Biochemist: The target is a YbaB/EbfC DNA-binding family protein from Nocardia: MVVDGVPVTVMIERPEVDRAGIAWRCRLRVVRGNGRLEQSQVVGGSAGAVLQQALDLAGERLGVSEEVLLGGADVGGILG

The starting design is an antibody Fv, numbered sequentially along each chain: VH: QVQLQESGPGLVKPSETLSLTCTVSGFSVSEDDWHWVRQAPGKGLEWLGVITKYGFKSYNTPFTSRLTISVDTSKNQFSLKLSSVTAADTAVYYCARDGDDETLHWGQGTLVTVSS VL: EIVLTQSPDFQSVTPKEKVTITCRASQSISSYLHWYQQKPDQSPKLLIKHASTLESGIPSRFSGSGSGTDFTLTINSLEAEDAATYYCQQDFELPYTFGQGTKLEIK

Here is the predicted structure of the unmutated complex.
Amino acid sequence: MVVDGVPVTVMIERPEVDRAGIAWRCRLRVVRGNGRLEQSQVVGGSAGAVLQQALDLAGERLGVSEEVLLGGADVGGILG
Amino acid sequence: QVQLQESGPGLVKPSETLSLTCTVSGFSVSEDDWHWVRQAPGKGLEWLGVITKYGFKSYNTPFTSRLTISVDTSKNQFSLKLSSVTAADTAVYYCARDGDDETLHWGQGTLVTVSS
Amino acid sequence: EIVLTQSPDFQSVTPKEKVTITCRASQSISSYLHWYQQKPDQSPKLLIKHASTLESGIPSRFSGSGSGTDFTLTINSLEAEDAATYYCQQDFELPYTFGQGTKLEIK
């Protein structure tokens, strides 16, 4: 996707759960036009919760709404 | 099981380029993220950088102008180049895998000495 | 960049005693704190991941706790083989950083 005329890649990795099956975690990675990789982490009670938190964090970091993020067809990252 | 083996010259002259290779066995280098970490003799651990499975990179701030991390998928290797070395770059260099559990899993390490 | 500060830097301990090592982060890192053991001339070995999850194959005398900024590694009954240097590491954000290390030796 492009934000303020700059290509941006957003990668939301596959949520993982701890050994006890209780705490979910998800890694978010963002690459901006300068090519520098940024990384953030979220924790939640379900796979859905951490995916939503990763989306919220991506929107906050990029200064865009969730609708803009989901409308960006060129999200380069996929669940791994 | 996945194994990591660092290789390269153990002695490098000041001002030259330190070049190391990590050979990955039992797993494809294109499927995970790969890190370099070093440890000066008697000192603590210092993270150098990462290359992701998609080819994106991040280098620790002191190294942004001198460090290059790359992948060679045909040889199943990833590598480190550190230019303009000084005695301060003498260290054991570790390659590490950042895989399924998103934690670092380390190779054996190789000592590189920077000396005239 | 996130600074991790370990305490103590050095500790001499009698076998079978309980050992506590702390790691303090300069900002909240949630549970993204990992503990490594390093013996002389060896690479670091993962002990505890994500603050409290014991890595497979690691003896149950090791445990971890904490969240946010304050983390603790505990060895309940120290064995002679536990003489090593211990490091905390964060991957909450890049660059990854390590604590300065805690060296344990046996009295």

How does it sit?

Structural biologist: It lies across the target's strands and neighbouring loops. Heavy-chain Asp33 and Asp98 form salt bridges with target Arg27 and Arg29, while heavy-chain CDR-H2 covers target Met11, Val31 and Leu37. The light-chain loops meet target Arg25 and the stretch from Leu37 to Val43. All structures and binding outcomes here come from computation rather than experiment.

Biochemist: What happens with isoleucine in place of light-chain Phe92?

Structural biologist: That is predicted to be advantageous, and becomes the running best. Both residues rest against target Gln41, but isoleucine adds a backbone-to-backbone hydrogen bond there. Its beta-branched shape may help CDR-L3 align with the strand.

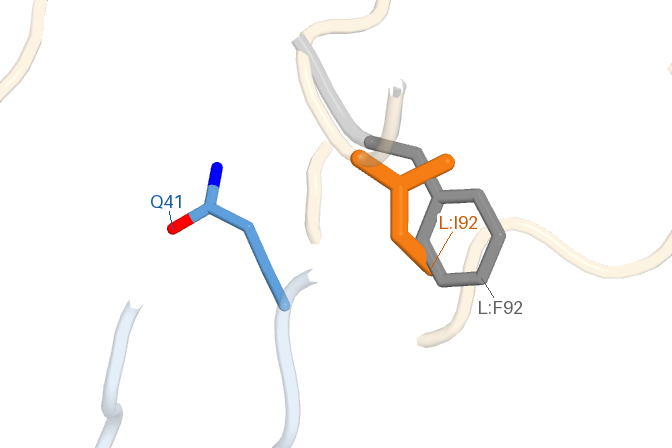
Isoleucine in place of light-chain Phe92 beside target Gln41, with the old side chain gray, the new orange and the target blue. Each close-up shows one of several predicted models, with close polar atoms joined by dashes; the description keeps to bonds found in a majority of the models.

Biochemist: And valine in place of light-chain Ile29?

Structural biologist: It is predicted to be tolerated, with no real change, so the running best stands. Neither residue makes lasting target contact from this CDR-L1 position.

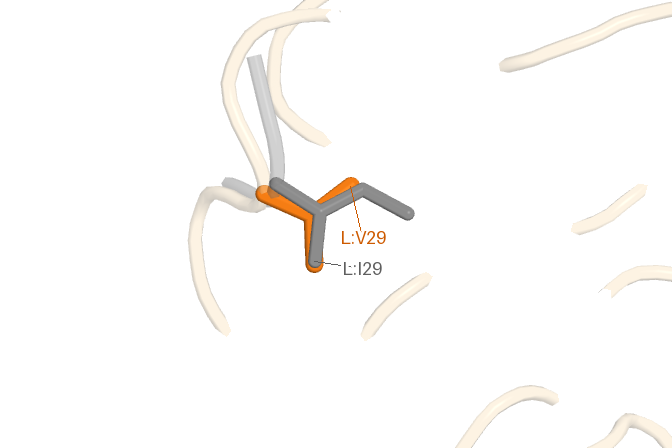
Valine in place of light-chain Ile29, with no target residue close enough to draw.

Biochemist: What about tyrosine in place of heavy-chain Asp98?

Structural biologist: This variant is predicted to be damaging. The CDR-H3 aspartate pairs with target Arg27, whereas tyrosine only grazes Arg27 and Gln41. Losing that charge pairing probably explains the cost, and aspartate stays.

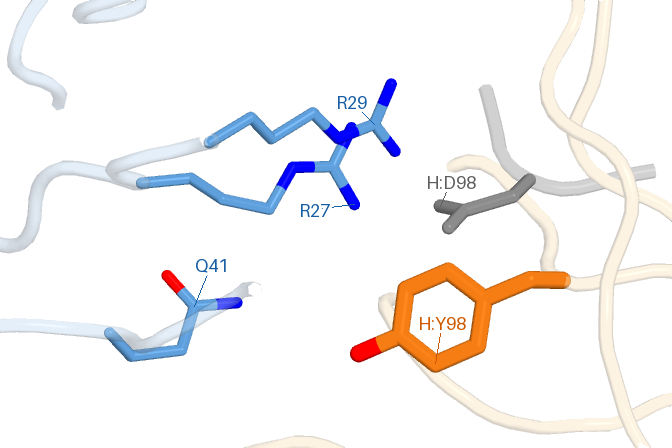
Tyrosine in place of heavy-chain Asp98, with target Arg27, Arg29 and Gln41.

Biochemist: How does aspartate in place of light-chain Ser31 fare?

Structural biologist: The substitution is predicted to be advantageous and joins the running best. Serine hardly reaches target Arg25, but aspartate's negative charge makes a salt bridge with it. Elsewhere, light-chain Glu93 gains a salt bridge to target Arg61, and light-chain Leu94 a backbone hydrogen bond to target Gln39.

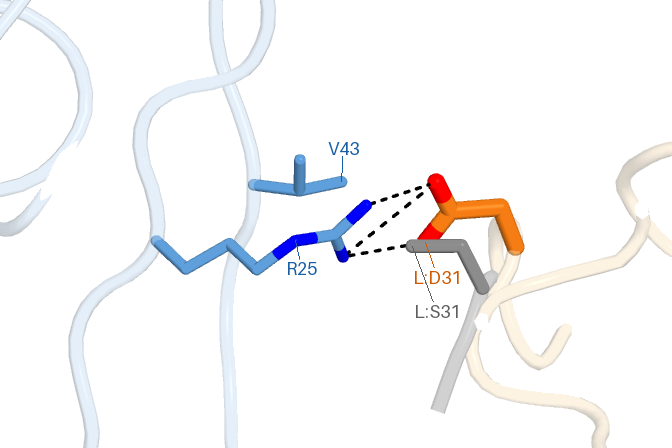
Aspartate in place of light-chain Ser31, with target Arg25 and Val43.

Biochemist: Suppose we have glutamine in place of light-chain Glu93 and arginine in place of light-chain Leu94?

Structural biologist: That pair is predicted to be severely damaging and is dropped. Glutamine cannot keep the salt bridge to target Arg61, and arginine puts charge where leucine lies against target Leu37 and Gln39. Either could matter, but the variant cannot be placed reliably, so its contacts are unknown.

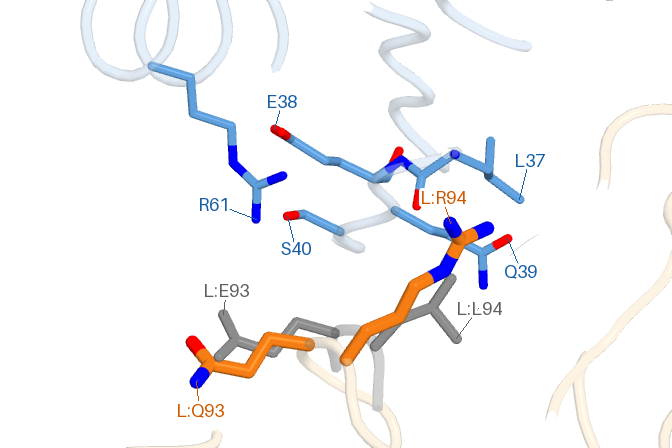
Glutamine and arginine in place of light-chain Glu93 and Leu94, laid onto the earlier pose near target Leu37, Gln39 and Arg61.

Biochemist: What does histidine in place of light-chain Tyr32 do?

Structural biologist: It is predicted to be damaging, so tyrosine remains. Tyrosine spreads over target Arg25, Gln41, Val42 and Val43 and hydrogen-bonds to the Val42 backbone. Histidine bonds to Arg25 and touches Gln41 but leaves both valines, suggesting that nonpolar coverage matters here.

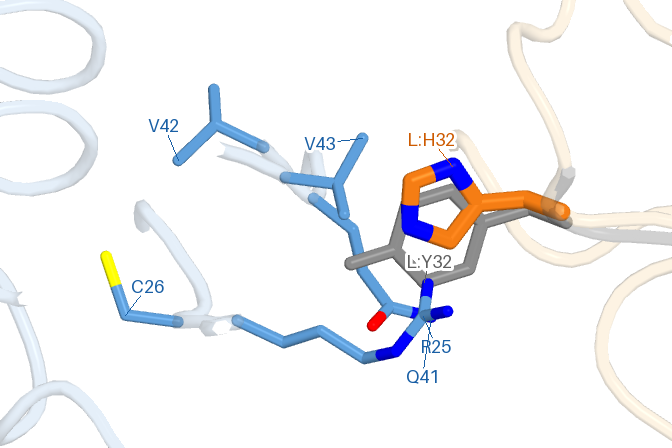
Histidine in place of light-chain Tyr32, with target Arg25, Gln41, Val42 and Val43.

Biochemist: And histidine in place of light-chain Leu94?

Structural biologist: This is predicted to be tolerated, about level with the running best, which keeps leucine. Histidine preserves the contacts with target Leu37 and Gln39, including the backbone hydrogen bond, although light-chain Tyr96 loses its bond to target Gln39.

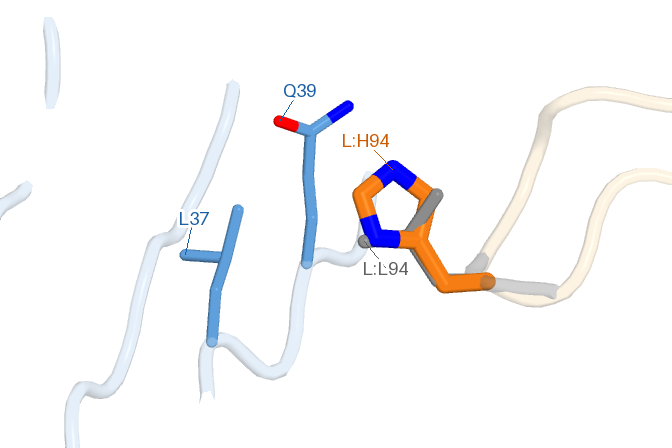
Histidine in place of light-chain Leu94, with target Leu37 and Gln39.

Biochemist: How about isoleucine in place of heavy-chain Tyr54, with lysine in place of light-chain Tyr32?

Structural biologist: The combination is predicted to be severely damaging and is set aside. Heavy-chain Tyr54 has no persistent target contact beforehand, while lysine would bring positive charge near target Arg25. Repulsion is plausible, but with two substitutions and no dependable model of the complex, the cause stays open.

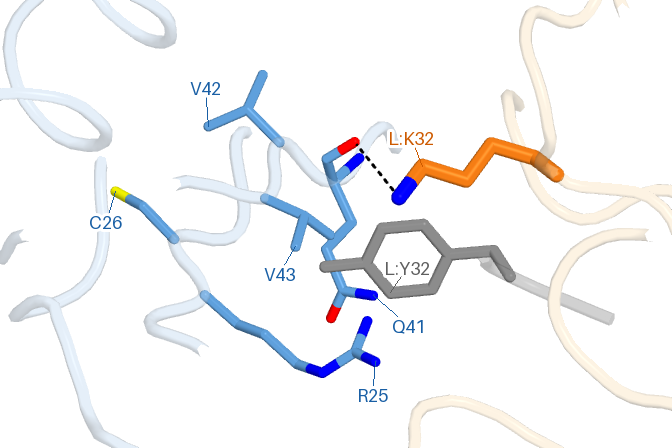
Lysine in place of light-chain Tyr32, with target Arg25, Gln41 and Val43.

Biochemist: What of threonine in place of heavy-chain Lys57, with leucine in place of light-chain Tyr32?

Structural biologist: Together they are predicted to be tolerated, leaving the running best unchanged. Threonine keeps the backbone hydrogen bond to target Leu37. Leucine loses the bond to target Val42 but still covers Arg25, Gln41 and Val43, so an aromatic ring seems dispensable there.

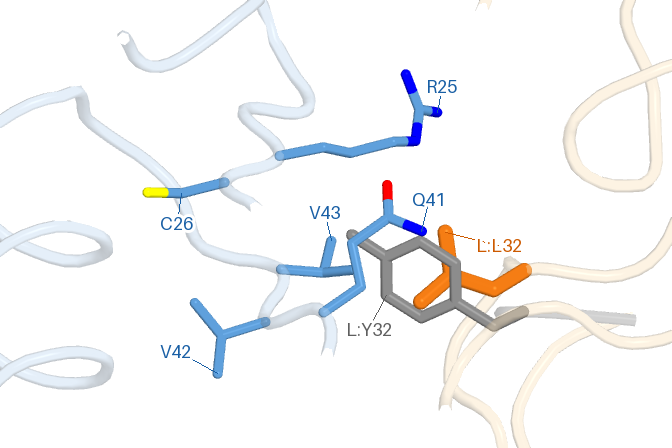
Leucine in place of light-chain Tyr32, with target Arg25, Gln41 and Val43.

Biochemist: And phenylalanine in place of heavy-chain Asp100, plus asparagine in place of heavy-chain Asp101?

Structural biologist: This variant is predicted to be advantageous, and both substitutions carry forward. Neither aspartate consistently engages the target. Phenylalanine now lies across target Glu16, Arg25, Cys26 and Arg27, while asparagine only brushes the surface. Aromatic rings sit well against arginines, which may explain the gain, though neither substitution is assessed alone.

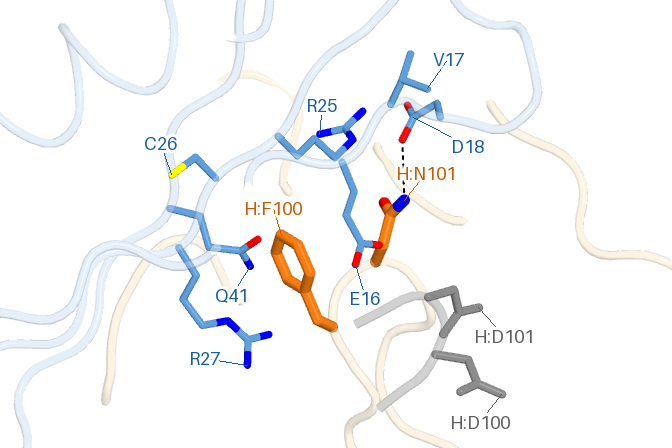
Phenylalanine and asparagine in place of heavy-chain Asp100 and Asp101, with the old binder laid onto the new pose near target Glu16, Arg25, Cys26 and Arg27.

Biochemist: What follows from glutamate in place of heavy-chain Lys53 and tryptophan in place of light-chain Tyr96?

Structural biologist: Little changes: the pair is predicted to be tolerated and is not adopted. Heavy-chain position 53 has no stable target contact either way. Tryptophan gives up tyrosine's hydrogen bond to target Gln39 for a glancing contact, so that bond appears nonessential.

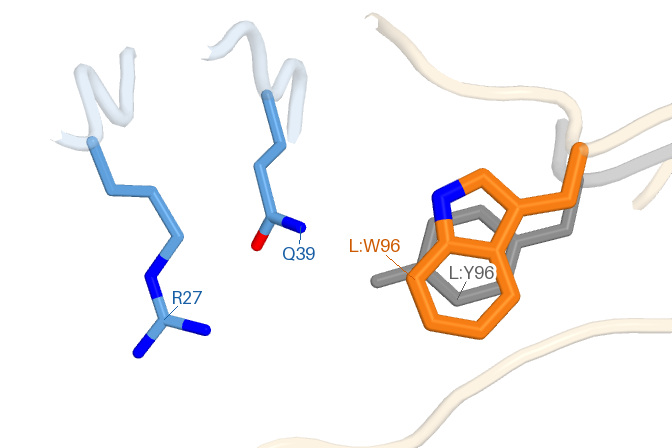
Tryptophan in place of light-chain Tyr96, with target Arg27 and Gln39.

Biochemist: How does asparagine in place of light-chain Asp91 compare?

Structural biologist: It is predicted to be tolerated, with no clear gain, so aspartate stays. The similarly sized amide keeps the backbone hydrogen bond to target Gln41 but loses the side-chain one. Negative charge seems optional here.

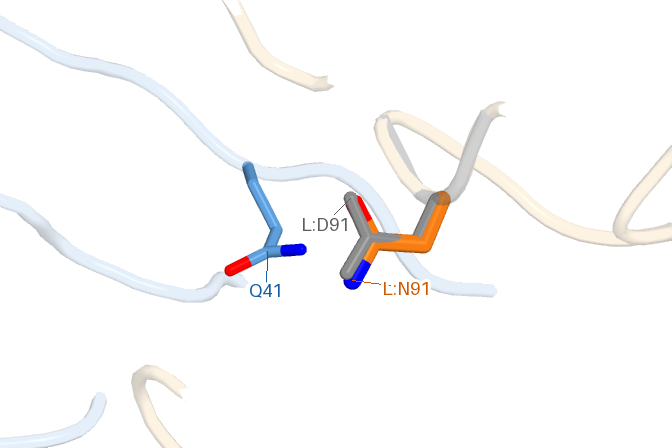
Asparagine in place of light-chain Asp91, with target Gln41.

Biochemist: And tyrosine in place of light-chain Ile92?

Structural biologist: That is predicted to be damaging, and isoleucine is retained. Tyrosine merely skims target Gln39, Ser40 and Gln41, without the backbone hydrogen bond. The starting phenylalanine also lacks that bond, so bulky rings may hold this backbone away from the strand.

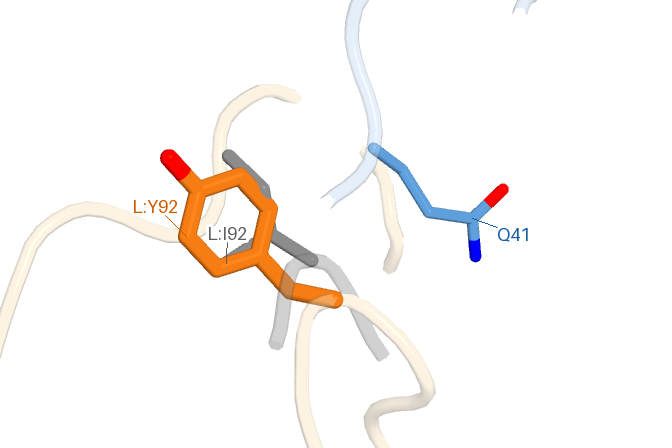
Tyrosine in place of light-chain Ile92, with target Gln41.

Biochemist: What about isoleucine in place of heavy-chain Ser58?

Structural biologist: The substitution is predicted to be damaging and is left out. Serine only just meets target Leu37, while isoleucine presses against Arg36 and Leu37. However, heavy-chain Lys57 loses its backbone bond to target Leu37, and heavy-chain Thr52 loses contacts too. The extra bulk probably displaces CDR-H2.

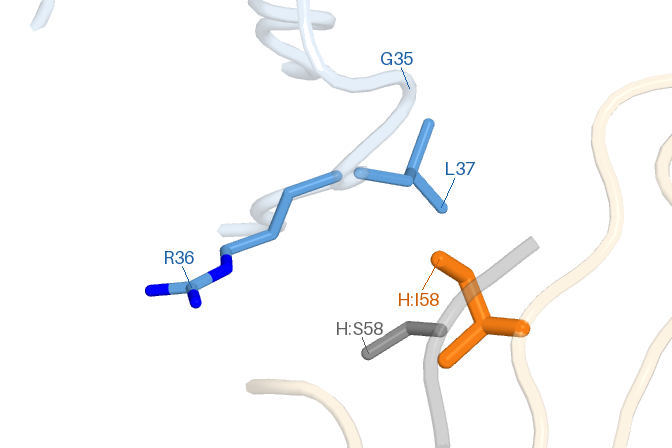
Isoleucine in place of heavy-chain Ser58, with target Gly35, Arg36 and Leu37.

Biochemist: Suppose arginine in place of heavy-chain Tyr54 accompanies leucine in place of light-chain Tyr32?

Structural biologist: The pair is predicted to be advantageous and enters the running best. Heavy-chain Tyr54 by now touches target Met11; arginine keeps that contact and adds a salt bridge to target Asp74. Leucine covers target Gln41 and Val43, giving up Arg25 and Val42. Since the earlier pair containing this leucine is neutral, the salt bridge is a plausible source of the gain, but no variant isolates it.

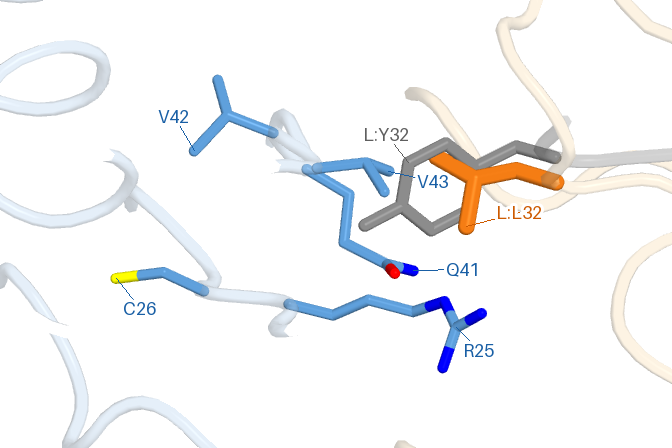
Leucine in place of light-chain Tyr32, with target Arg25, Gln41, Val42 and Val43.

Biochemist: How do valine in place of heavy-chain Phe100 and tyrosine in place of light-chain Ser30 fare?

Structural biologist: Jointly they are predicted to be damaging, so neither is kept. Valine touches only target Glu16, abandoning Arg25, Cys26, Arg27 and Gln41. Tyrosine adds target Val42 to serine's contact with Val43. The lost ring is the likelier cause, although the effects cannot be separated.

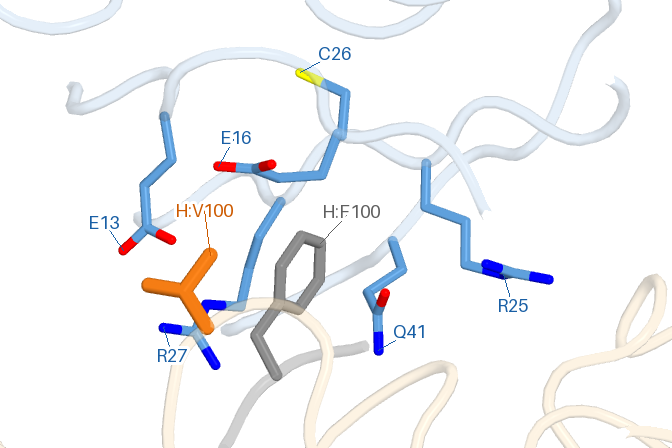
Valine in place of heavy-chain Phe100, with target Glu16, Arg25, Cys26, Arg27 and Gln41.

Biochemist: And histidine in place of light-chain Asp91?

Structural biologist: It is predicted to be severely damaging, so aspartate remains. Histidine preserves the hydrogen bonding to target Gln41, so local contacts do not explain this. Farther away, heavy-chain Arg54 loses target Met11 and Asp74. Given that asparagine is tolerated, the larger ring may shift how the antibody sits.

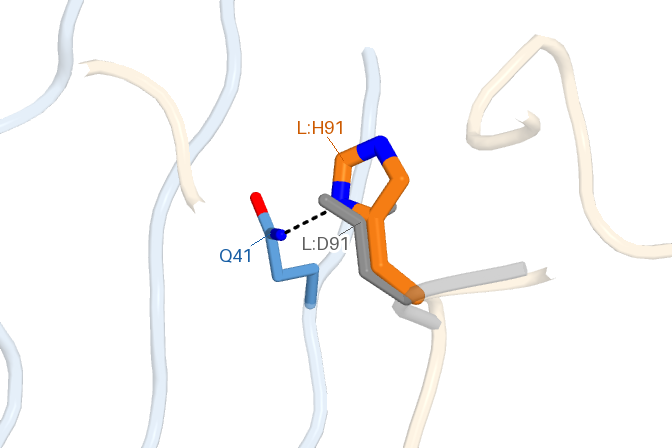
Histidine in place of light-chain Asp91, with target Gln41.

Biochemist: Which design comes out best overall?

Structural biologist: The one carrying heavy-chain Arg54, Phe100 and Asn101 with light-chain Asp31, Leu32 and Ile92. It is predicted to be far better than the start, with a confidently modelled interface: VH: QVQLQESGPGLVKPSETLSLTCTVSGFSVSEDDWHWVRQAPGKGLEWLGVITKRGFKSYNTPFTSRLTISVDTSKNQFSLKLSSVTAADTAVYYCARDGFNETLHWGQGTLVTVSS VL: EIVLTQSPDFQSVTPKEKVTITCRASQSISDLLHWYQQKPDQSPKLLIKHASTLESGIPSRFSGSGSGTDFTLTINSLEAEDAATYYCQQDIELPYTFGQGTKLEIK

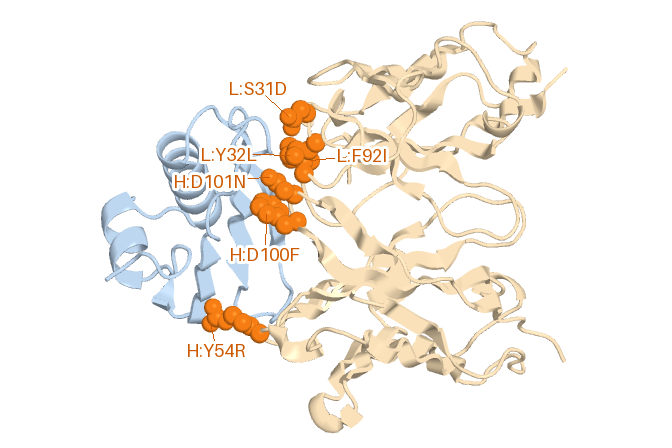
The whole final complex, with the target pale blue, the binder pale orange and side chains that differ from the start as orange spheres.

Biochemist: So what does this target want from a binder?

Structural biologist: The predictions favor acidic side chains facing its arginines: light-chain Asp31 at target Arg25, heavy-chain Asp98 at target Arg27, and the unvaried heavy-chain Asp33 at target Arg27 and Arg29. From paired substitutions, they also suggest an aromatic ring at heavy-chain 100 and an arginine at heavy-chain 54 that reaches target Asp74.

They favor backbone hydrogen bonds to target Leu37, Gln39 and Gln41, made by heavy-chain 57 and light-chain 94, 92 and 91. That goes with isoleucine at light-chain 92, compact aspartate or asparagine at light-chain 91, and a small residue at heavy-chain 58. Light-chain 32 does best with leucine or tyrosine covering target Val43.

They disfavor histidine, and possibly lysine, at light-chain 32, rings at light-chain 91 and 92, and added bulk that gains contact at the expense of a backbone hydrogen bond.